The target is a type II toxin-antitoxin system RelE/ParE family toxin from Capnocytophaga canimorsus.

Target sequence: MSRLVVWTRIAENELYNSLDYWMKHNKSSVYSNKVFSSVQANLKLLIKNPYLGSPFRYAGVRRFTIMKRFSLYYYFDDDYLYIVHFWDNSRDLENF

Starting minibinder sequence: MTVKEFLEKLKEKFPKAKEQVEEVEELMKGYEGDDERDKGIIVQIYLNALIDKSGLSEKEKKEIKKEVKKFVKELLSQ

Predicted starting complex, target first:
Amino acid sequence: MSRLVVWTRIAENELYNSLDYWMKHNKSSVYSNKVFSSVQANLKLLIKNPYLGSPFRYAGVRRFTIMKRFSLYYYFDDDYLYIVHFWDNSRDLENF
Amino acid sequence: MTVKEFLEKLKEKFPKAKEQVEEVEELMKGYEGDDERDKGIIVQIYLNALIDKSGLSEKEKKEIKKEVKKFVKELLSQ
Repeated sequence: MSRLVVWTRIAENELYNSLDYWMKHNKSSVYSNKVFSSVQANLKLLIKNPYLGSPFRYAGVRRFTIMKRFSLYYYFDDDYLYIVHFWDNSRDLENF
Repeated sequence: MTVKEFLEKLKEKFPKAKEQVEEVEELMKGYEGDDERDKGIIVQIYLNALIDKSGLSEKEKKEIKKEVKKFVKELLSQ
């Protein structure tokens, strides 16, 4: 079964803010490009098997960790994989 | 059609689910996002969870979820 990926505006903004942060922090797009590519590759896995992530908080919402650092929070049905949050766990520690 | 208008129509079509729909309406009062597509997705998540644990028949649960998914699909096509 193949699902279409839909990003909420919030999750999309969270992703791009994280990519922009790392590009500015590193003064290079190399790491941000790696993160983006890893997100896309893992989404291909999740549309085929959305149970790969762990259950989270609300019934039906799951969490999937990428590169041991970023989390995708998502909901799914037969047609769609809805990305509802993208979280950069490392930036919370760095900004404290 | 807005999420608010859809929820009102849903209560009219499925009066036995009125309590669940009103609970979603209350939860959405605390929701800070302003994008209608995002609101539709969040409503789907909340309502499907509430419907699943309700005493509604399995037929009614399926019909309500189908209506919500159709509405979200329409929002996404805009």

All structures and binding effects here are computed predictions, not measurements.

## Design 1: Gln44 to Glu

What happens when the binder's Gln44, in helix 3, changes to Glu? Predicted binding is reduced, so the starting sequence remains the working design. Gln44 rests against the target's Tyr75 and hydrogen-bonds to its Tyr82. Glu keeps the Tyr75 contact but loses the bond, and its negative charge lands near the target's Asp77, which probably repels it.

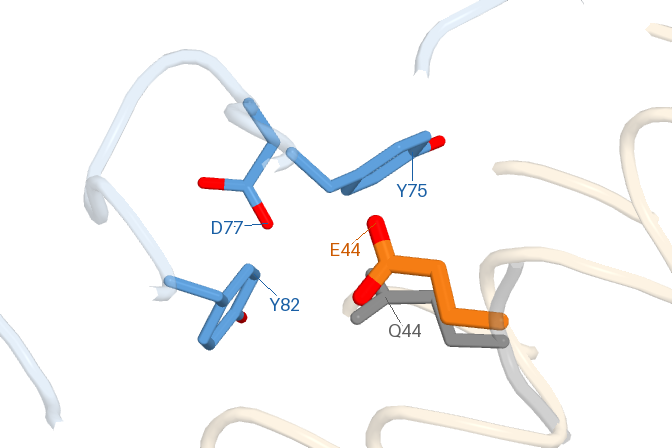
Gln44 to Glu beside target Tyr75, Asp77 and Tyr82, with the old side chain gray, the new one orange and the target's residues blue. Only one of the repeated predictions is pictured each time, with dashes for its possible hydrogen bonds; a bond that most other predictions lack is treated as absent in the text.

## Design 2: Ile41 to Trp, Tyr46 to Glu

How does the binder fare with Ile41 to Trp and Tyr46 to Glu, both in helix 3? It is far less likely to bind, by the model. Ile41 originally touches the target's Thr8 and Tyr82, while Tyr46 lies against target Tyr58. The variant cannot be placed reliably, so its contacts are unknown. Crowding by Trp or the loss of an aromatic contact could each be responsible.

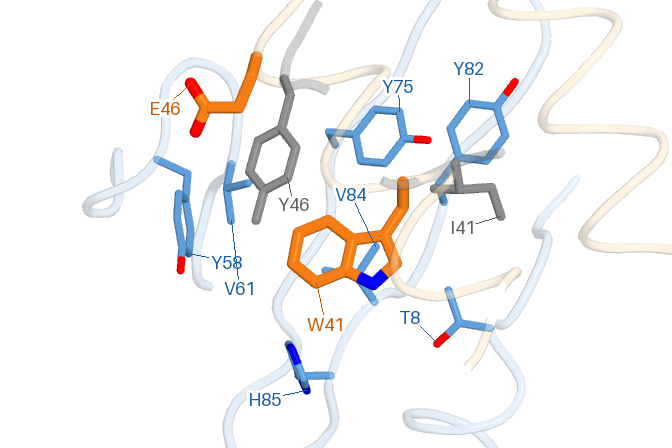
Ile41 to Trp and Tyr46 to Glu, with target residues including Thr8, Tyr58 and Tyr82.

## Design 3: Ile41 to Leu

What does Ile41 to Leu do on its own? Predicted affinity decreases sharply. Leu still meets the target's Tyr82 but no longer reaches its Thr8. The two side chains are equal in size and similarly hydrophobic, so the result suggests that shape matters here, with Ile's branch near the backbone fitting better.

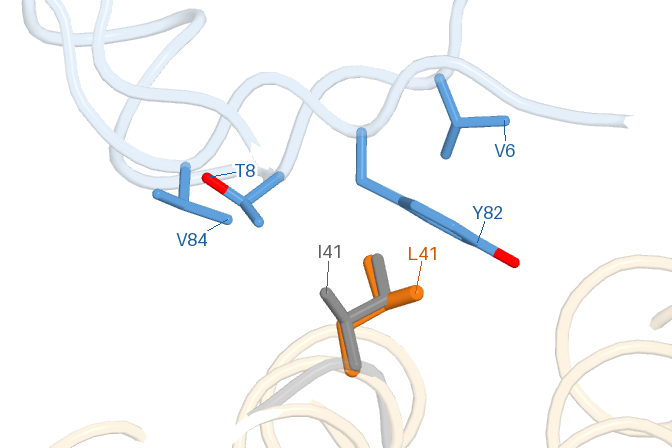
Ile41 to Leu among target Val6, Thr8, Tyr82 and Val84.

## Design 4: Lys73 to His

What follows from changing the binder's Lys73 to His in helix 4? Predicted binding is essentially unchanged, and Lys stays. Lys73 only grazes the target's Tyr80, whereas His hydrogen-bonds to target Asp77 and Tyr82 and nestles against Asp79 and Tyr80. The richer contacts bring no clear benefit here, and the structure does not show why.

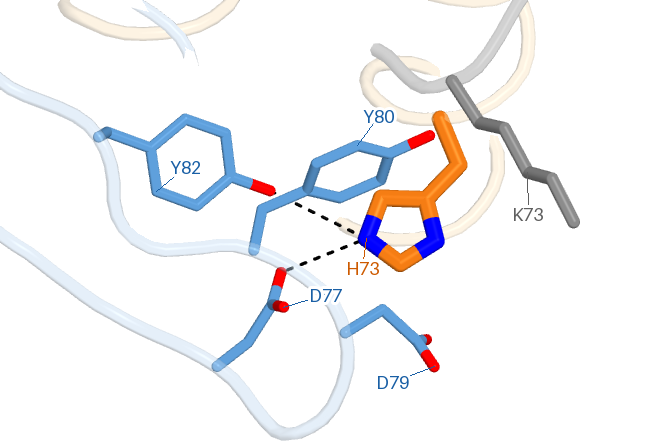
Lys73 to His near target Asp77, Asp79, Tyr80 and Tyr82.

## Design 5: Leu76 to Val

How does the binder respond to Leu76 to Val, also in helix 4? There is no clear predicted gain or loss, so Leu is retained. Both residues sit against the target's Val6 and Tyr80, suggesting that this patch accepts either hydrophobic side chain. Elsewhere, binder Asp35 loses its salt bridge to target Arg9 at no apparent net cost.

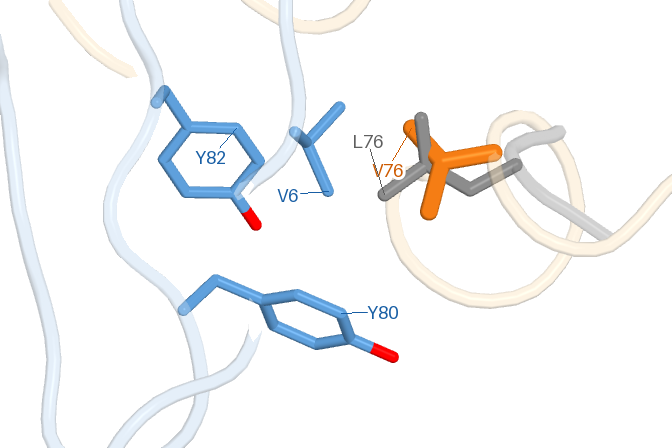
Leu76 to Val beside target Val6, Tyr80 and Tyr82.

## Design 6: Gln44 to Asn, Lys69 to Phe

What comes of pairing Gln44 to Asn with Lys69 to Phe in helix 4? The pair is predicted to diminish binding greatly. In the working design, Lys69 lies along the target's Asp77 and Asp79, forming a salt bridge with the latter. Phe cannot pair with a charge, and the shorter Asn may fall short of target Tyr82. The modelled placement is too uncertain to confirm either idea.

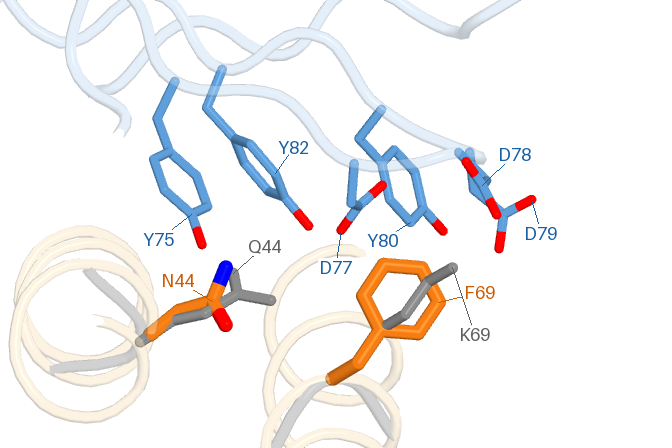
Gln44 to Asn and Lys69 to Phe, laid onto the earlier design's pose near target Tyr75, Asp77, Asp79 and Tyr82.

## Design 7: Lys69 to Glu

What if the binder's Lys69 becomes Glu? The result is a large predicted loss. The salt bridge to target Asp79 disappears, and a negative charge now faces both Asp77 and Asp79, so attraction probably turns into repulsion. Binder Lys73 gains a contact with Asp79, but this does not compensate.

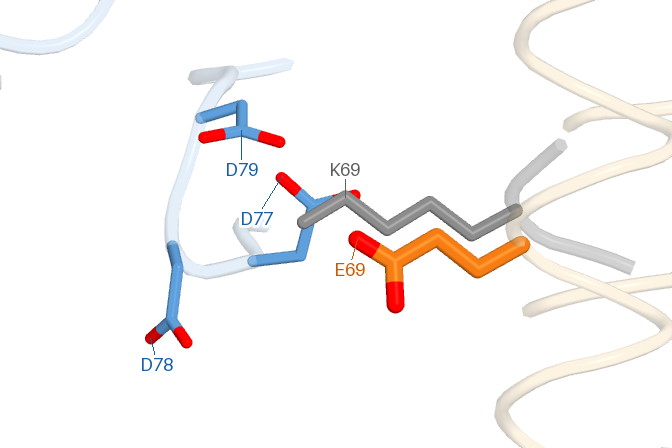
Lys69 to Glu facing target Asp77, Asp78 and Asp79.

## Design 8: Asp38 to Gln, Ile45 to Leu

What is the effect of Asp38 to Gln together with Ile45 to Leu in helix 3? Predicted binding is much reduced. Asp38 normally tucks against the target's Thr8 and Arg9 and hydrogen-bonds to the backbone of Arg9 and Ile10. Ile45 contacts target Val61 and Tyr75. Either fit may be disturbed, but the variant has no dependable modelled position, and the two changes cannot be separated.

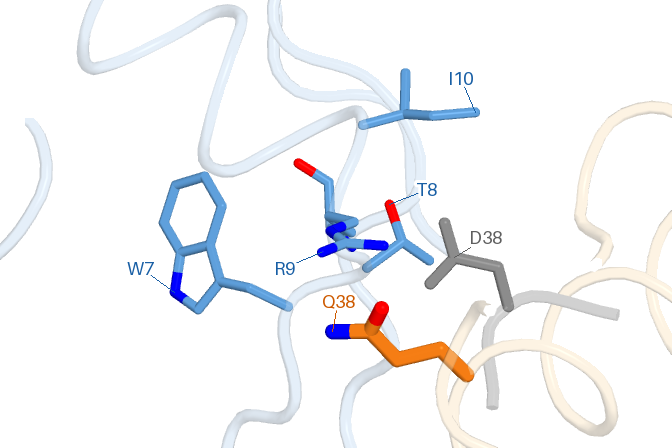
Asp38 to Gln beside target Trp7, Thr8, Arg9 and Ile10.

## Design 9: Gln44 to Arg

How does Gln44 to Arg compare with the working design? By the model, it is much less likely to bind. Arg keeps the contact with target Tyr75 and the hydrogen bond to Tyr82, and adds a salt bridge to Asp77. Binder Leu76 also reaches Tyr82, but binder Lys69 loses its bridge to Asp79. These contacts hardly explain so large a drop. Since Glu also fared poorly, a charge of either sign may be unwelcome beside the tyrosines.

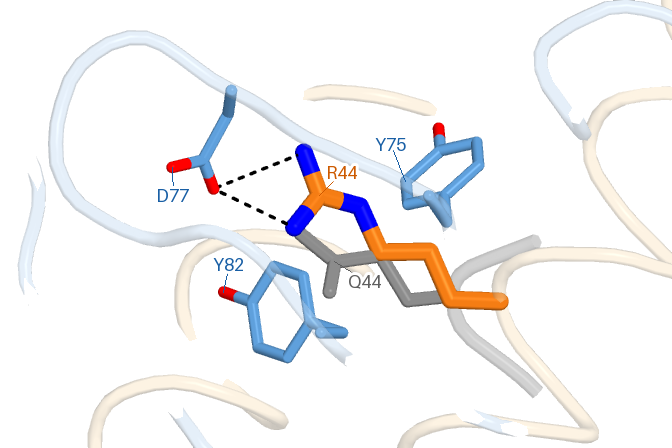
Gln44 to Arg among target Tyr75, Asp77 and Tyr82.

## Design 10: Ala49 to Asn

What happens with Ala49 to Asn in the binder's helix 3? Predicted binding is improved, and this becomes the working design. Ala49 only brushes the target's Ala59, while Asn lies against Tyr58 in the same loop. Binder Ile45 now touches Tyr58 too. The larger side chain plausibly fills a gap and helps seat the helix against this loop.

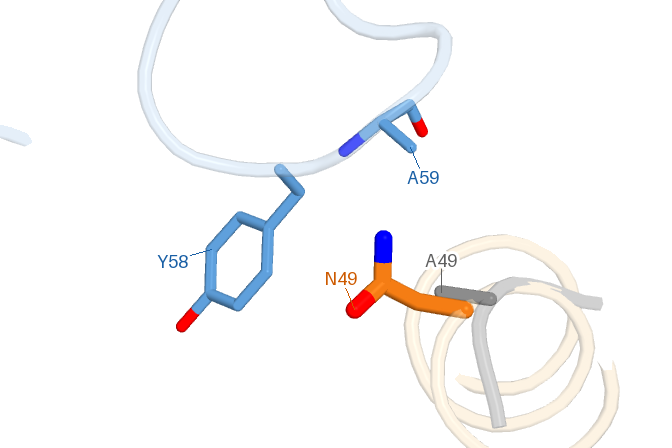
Ala49 to Asn next to target Tyr58 and Ala59.

## Design 11: Tyr31 to Phe

With Asn49 in place, what does Tyr31 to Phe do in a binder loop? Predicted affinity decreases, so Tyr stays. Tyr31 lightly touches the target's Ile10, but Phe makes no consistent target contact, and binder Ile45 loses touch with target Tyr58. The hydroxyl may help position the loop, although such a faint contact explains little.

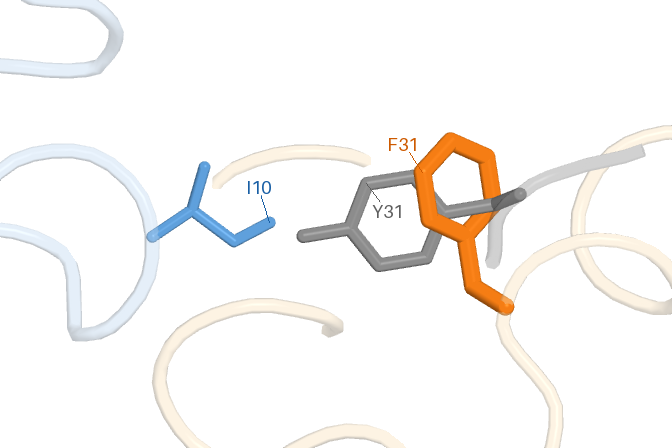
Tyr31 to Phe near target Ile10.

## Design 12: Arg37 to Leu, Tyr46 to Gly

How do Arg37 to Leu and Tyr46 to Gly play out in helix 3? They bring a predicted loss and are dropped. Leu37 skims the target's Val6 just as Arg did, while Gly46 gives up the contact with target Tyr58. Other links vanish too: binder Ile41 with Thr8, Gln44's hydrogen bond with Tyr82, and Ile45 with Tyr58. Gly may loosen the helix, but neither change is tested alone.

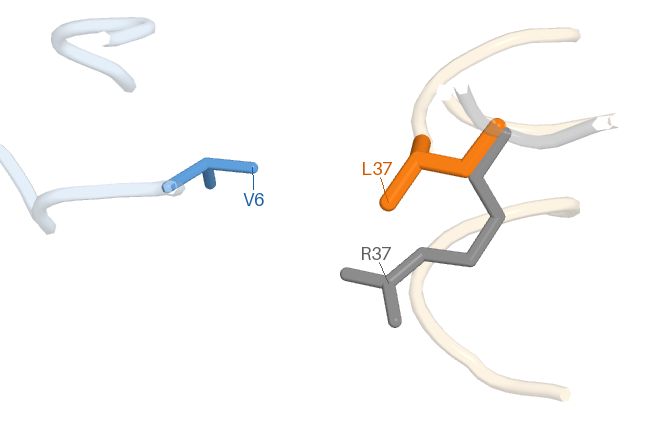
Arg37 to Leu near target Val6.

## Design 13: Gln44 to Leu, Lys69 to Asn

What results from combining Gln44 to Leu with Lys69 to Asn? Predicted binding is reduced, and neither change is kept. Leu trades the hydrogen bond to target Tyr82 for nonpolar contact with both Tyr75 and Tyr82. Asn69 falls away from the target, although binder Lys73 takes over the salt bridge to Asp79. Binder Ile45 also leaves target Tyr58. The cost could come from Leu's shape, the missing Lys, or both.

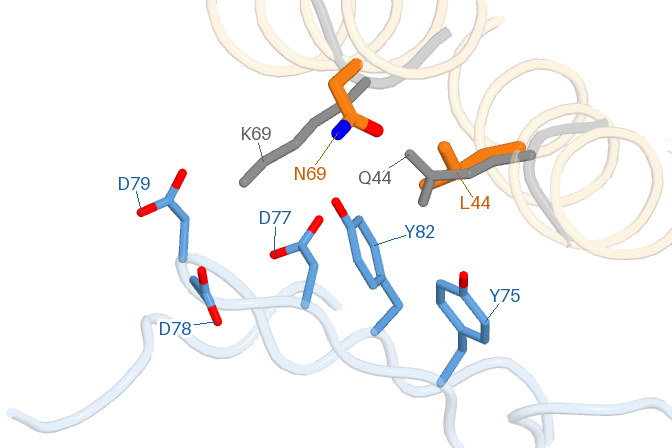
Gln44 to Leu and Lys69 to Asn, with target Tyr75, Asp77, Asp78, Asp79 and Tyr82.

## Design 14: Asp38 to Ser

What if the binder's Asp38 changes to Ser? This is predicted to diminish binding severely. Ser keeps the contact with target Thr8 and the hydrogen bond to Arg9's backbone, but loses the close fit against Arg9 and the bond to Ile10. Binder Ile45 again parts from target Tyr58. Asp's short carboxylate can accept hydrogen bonds from neighboring backbone NH groups, a role that neither Ser nor the longer, neutral Gln is likely to match.

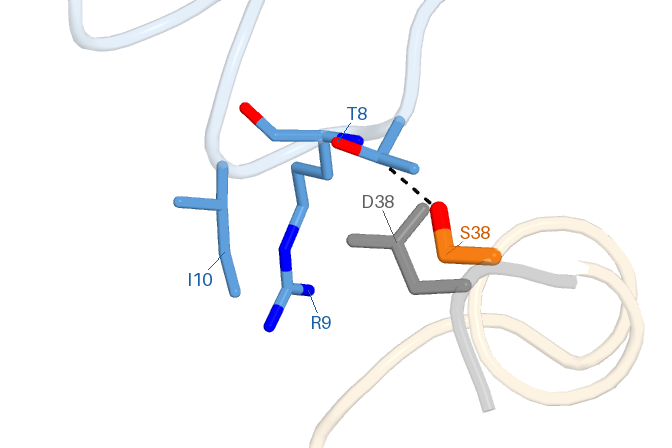
Asp38 to Ser beside target Thr8, Arg9 and Ile10.

## Design 15: Gln44 to Met

How does the binder fare with Gln44 to Met? Predicted affinity increases, and Met44 joins Asn49 in the working design. Met gives up the hydrogen bond to target Tyr82 and lies against both Tyr75 and Tyr82. New salt bridges also link binder Lys69 to target Asp77 and binder Lys73 to Asp79. A flexible, uncharged, sulfur-containing chain probably suits the aromatic rings. Leu reached the same rings, but it is branched and came with a second change.

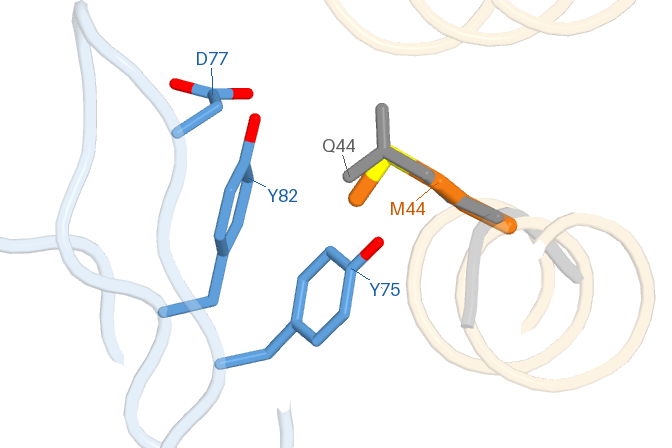
Gln44 to Met among target Tyr75, Asp77 and Tyr82.

## Design 16: Asp34 to Ser, Asn48 to Asp

What do Asp34 to Ser, in a binder loop, and Asn48 to Asp, in helix 3, do together? Predicted binding falls steeply, so both are discarded. Position 34 has no lasting target contact before or after. Asp48 hydrogen-bonds to target Tyr75 as Asn did, while binder Ile45 loses contact with target Val61. The new interface charge may be costly, but an indirect effect of Ser34 cannot be excluded.

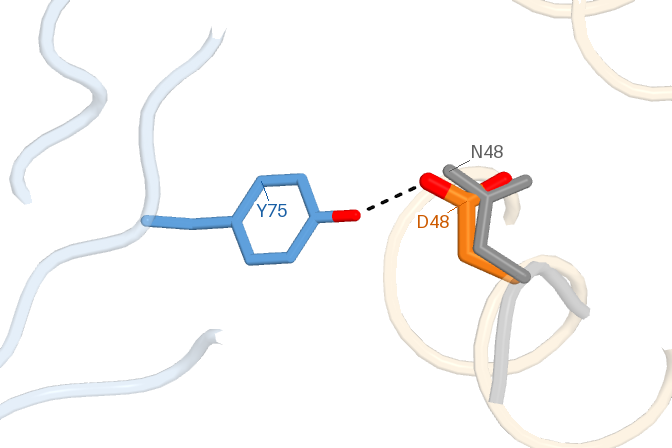
Asn48 to Asp beside target Tyr75.

## Design 17: Lys73 to His, Leu76 to Val

What happens when Lys73 to His and Leu76 to Val are made together? The binder is more likely to bind, by the model, and both changes enter the working design. Lys73 had bridged to target Asp79 and touched Tyr80. His fits against Asp77, Asp79 and Tyr80 and hydrogen-bonds to Asp77 and Tyr82. Val76 preserves the contacts with target Val6 and Tyr80. Binder Val72 now meets Tyr82, while Lys69 loses its salt bridges.

Each change alone made little difference in the starting design. The gain may therefore depend on their combination, perhaps by letting helix 4 settle closer, or on the presence of Met44 and Asn49.

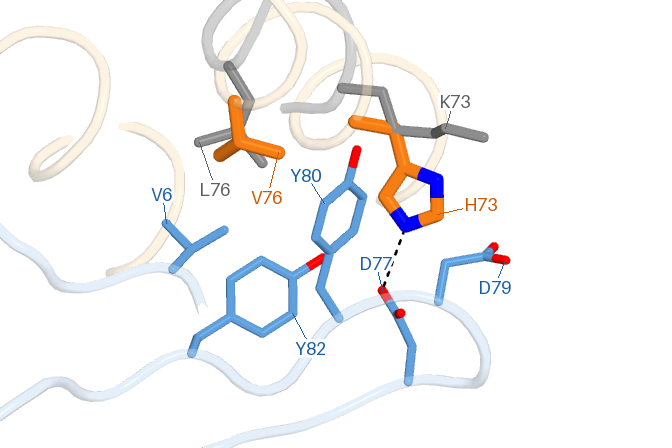
Lys73 to His and Leu76 to Val, with target Val6, Asp77, Asp79, Tyr80 and Tyr82.

## Design 18: His73 to Phe

What follows if the binder's His73 becomes Phe? A large predicted loss follows, and His stays. Phe touches only the target's Tyr80 and cannot make the hydrogen bonds to Asp77 and Tyr82. Binder Val72 loses target Tyr82 and Val76 loses Tyr80, although Lys69 regains its salt bridges. This acidic site seems to need a hydrogen-bond donor, which His and Lys supply and Phe lacks.

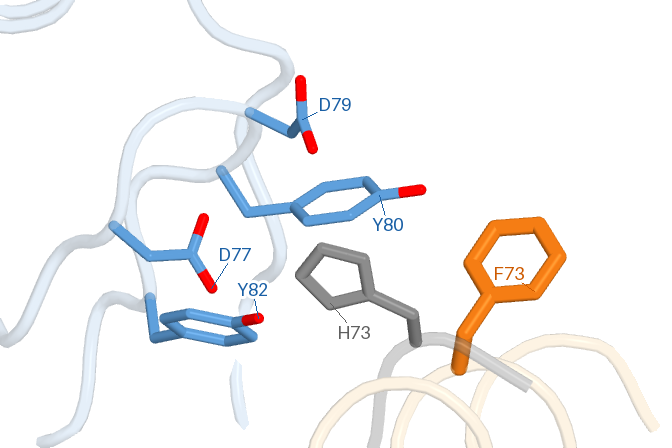
His73 to Phe near target Asp77, Asp79, Tyr80 and Tyr82.

## What the predictions favor

Design 17 is the best overall, carrying Gln44 to Met, Ala49 to Asn, Lys73 to His and Leu76 to Val. Its predicted binding is greatly improved over the start, and its interface is modelled with confidence.

Final sequence: MTVKEFLEKLKEKFPKAKEQVEEVEELMKGYEGDDERDKGIIVMIYLNNLIDKSGLSEKEKKEIKKEVKKFVHELVSQ

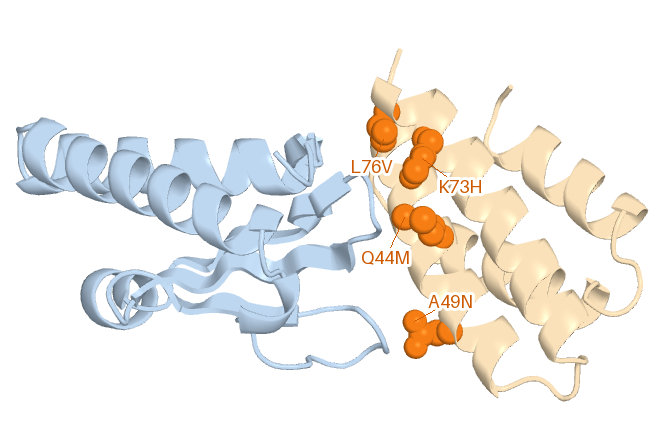
The final complex, with the target pale blue, the binder pale orange and the side chains that differ from the start as orange spheres.

Along the binder's helix 3, the predictions favor Asp38 to grip the backbone of target Arg9 and Ile10, Ile41 against Tyr82, and flexible, nonpolar Met44 across Tyr75 and Tyr82. Asn49 is preferred to Ala at the target's Tyr58 and Ala59, where it gains a backbone hydrogen bond in the final model. Binder Ile45 and Tyr46 also meet Tyr58, and neutral Asn48 bonds to Tyr75, though these three are only ever changed in pairs with other residues. Tyr31, from a binder loop, is preferred to Phe beside target Ile10.

On helix 4, the predictions favor Lys69 and hydrogen-bonding His73 toward the target's acidic Asp77 and Asp79, with the small hydrophobic Val76 against Val6 and Tyr80. They argue against shortening Asp38 to Ser, reshaping Ile41 to Leu, putting either charge at position 44, placing an acid at 69, or using a nonpolar ring at 73.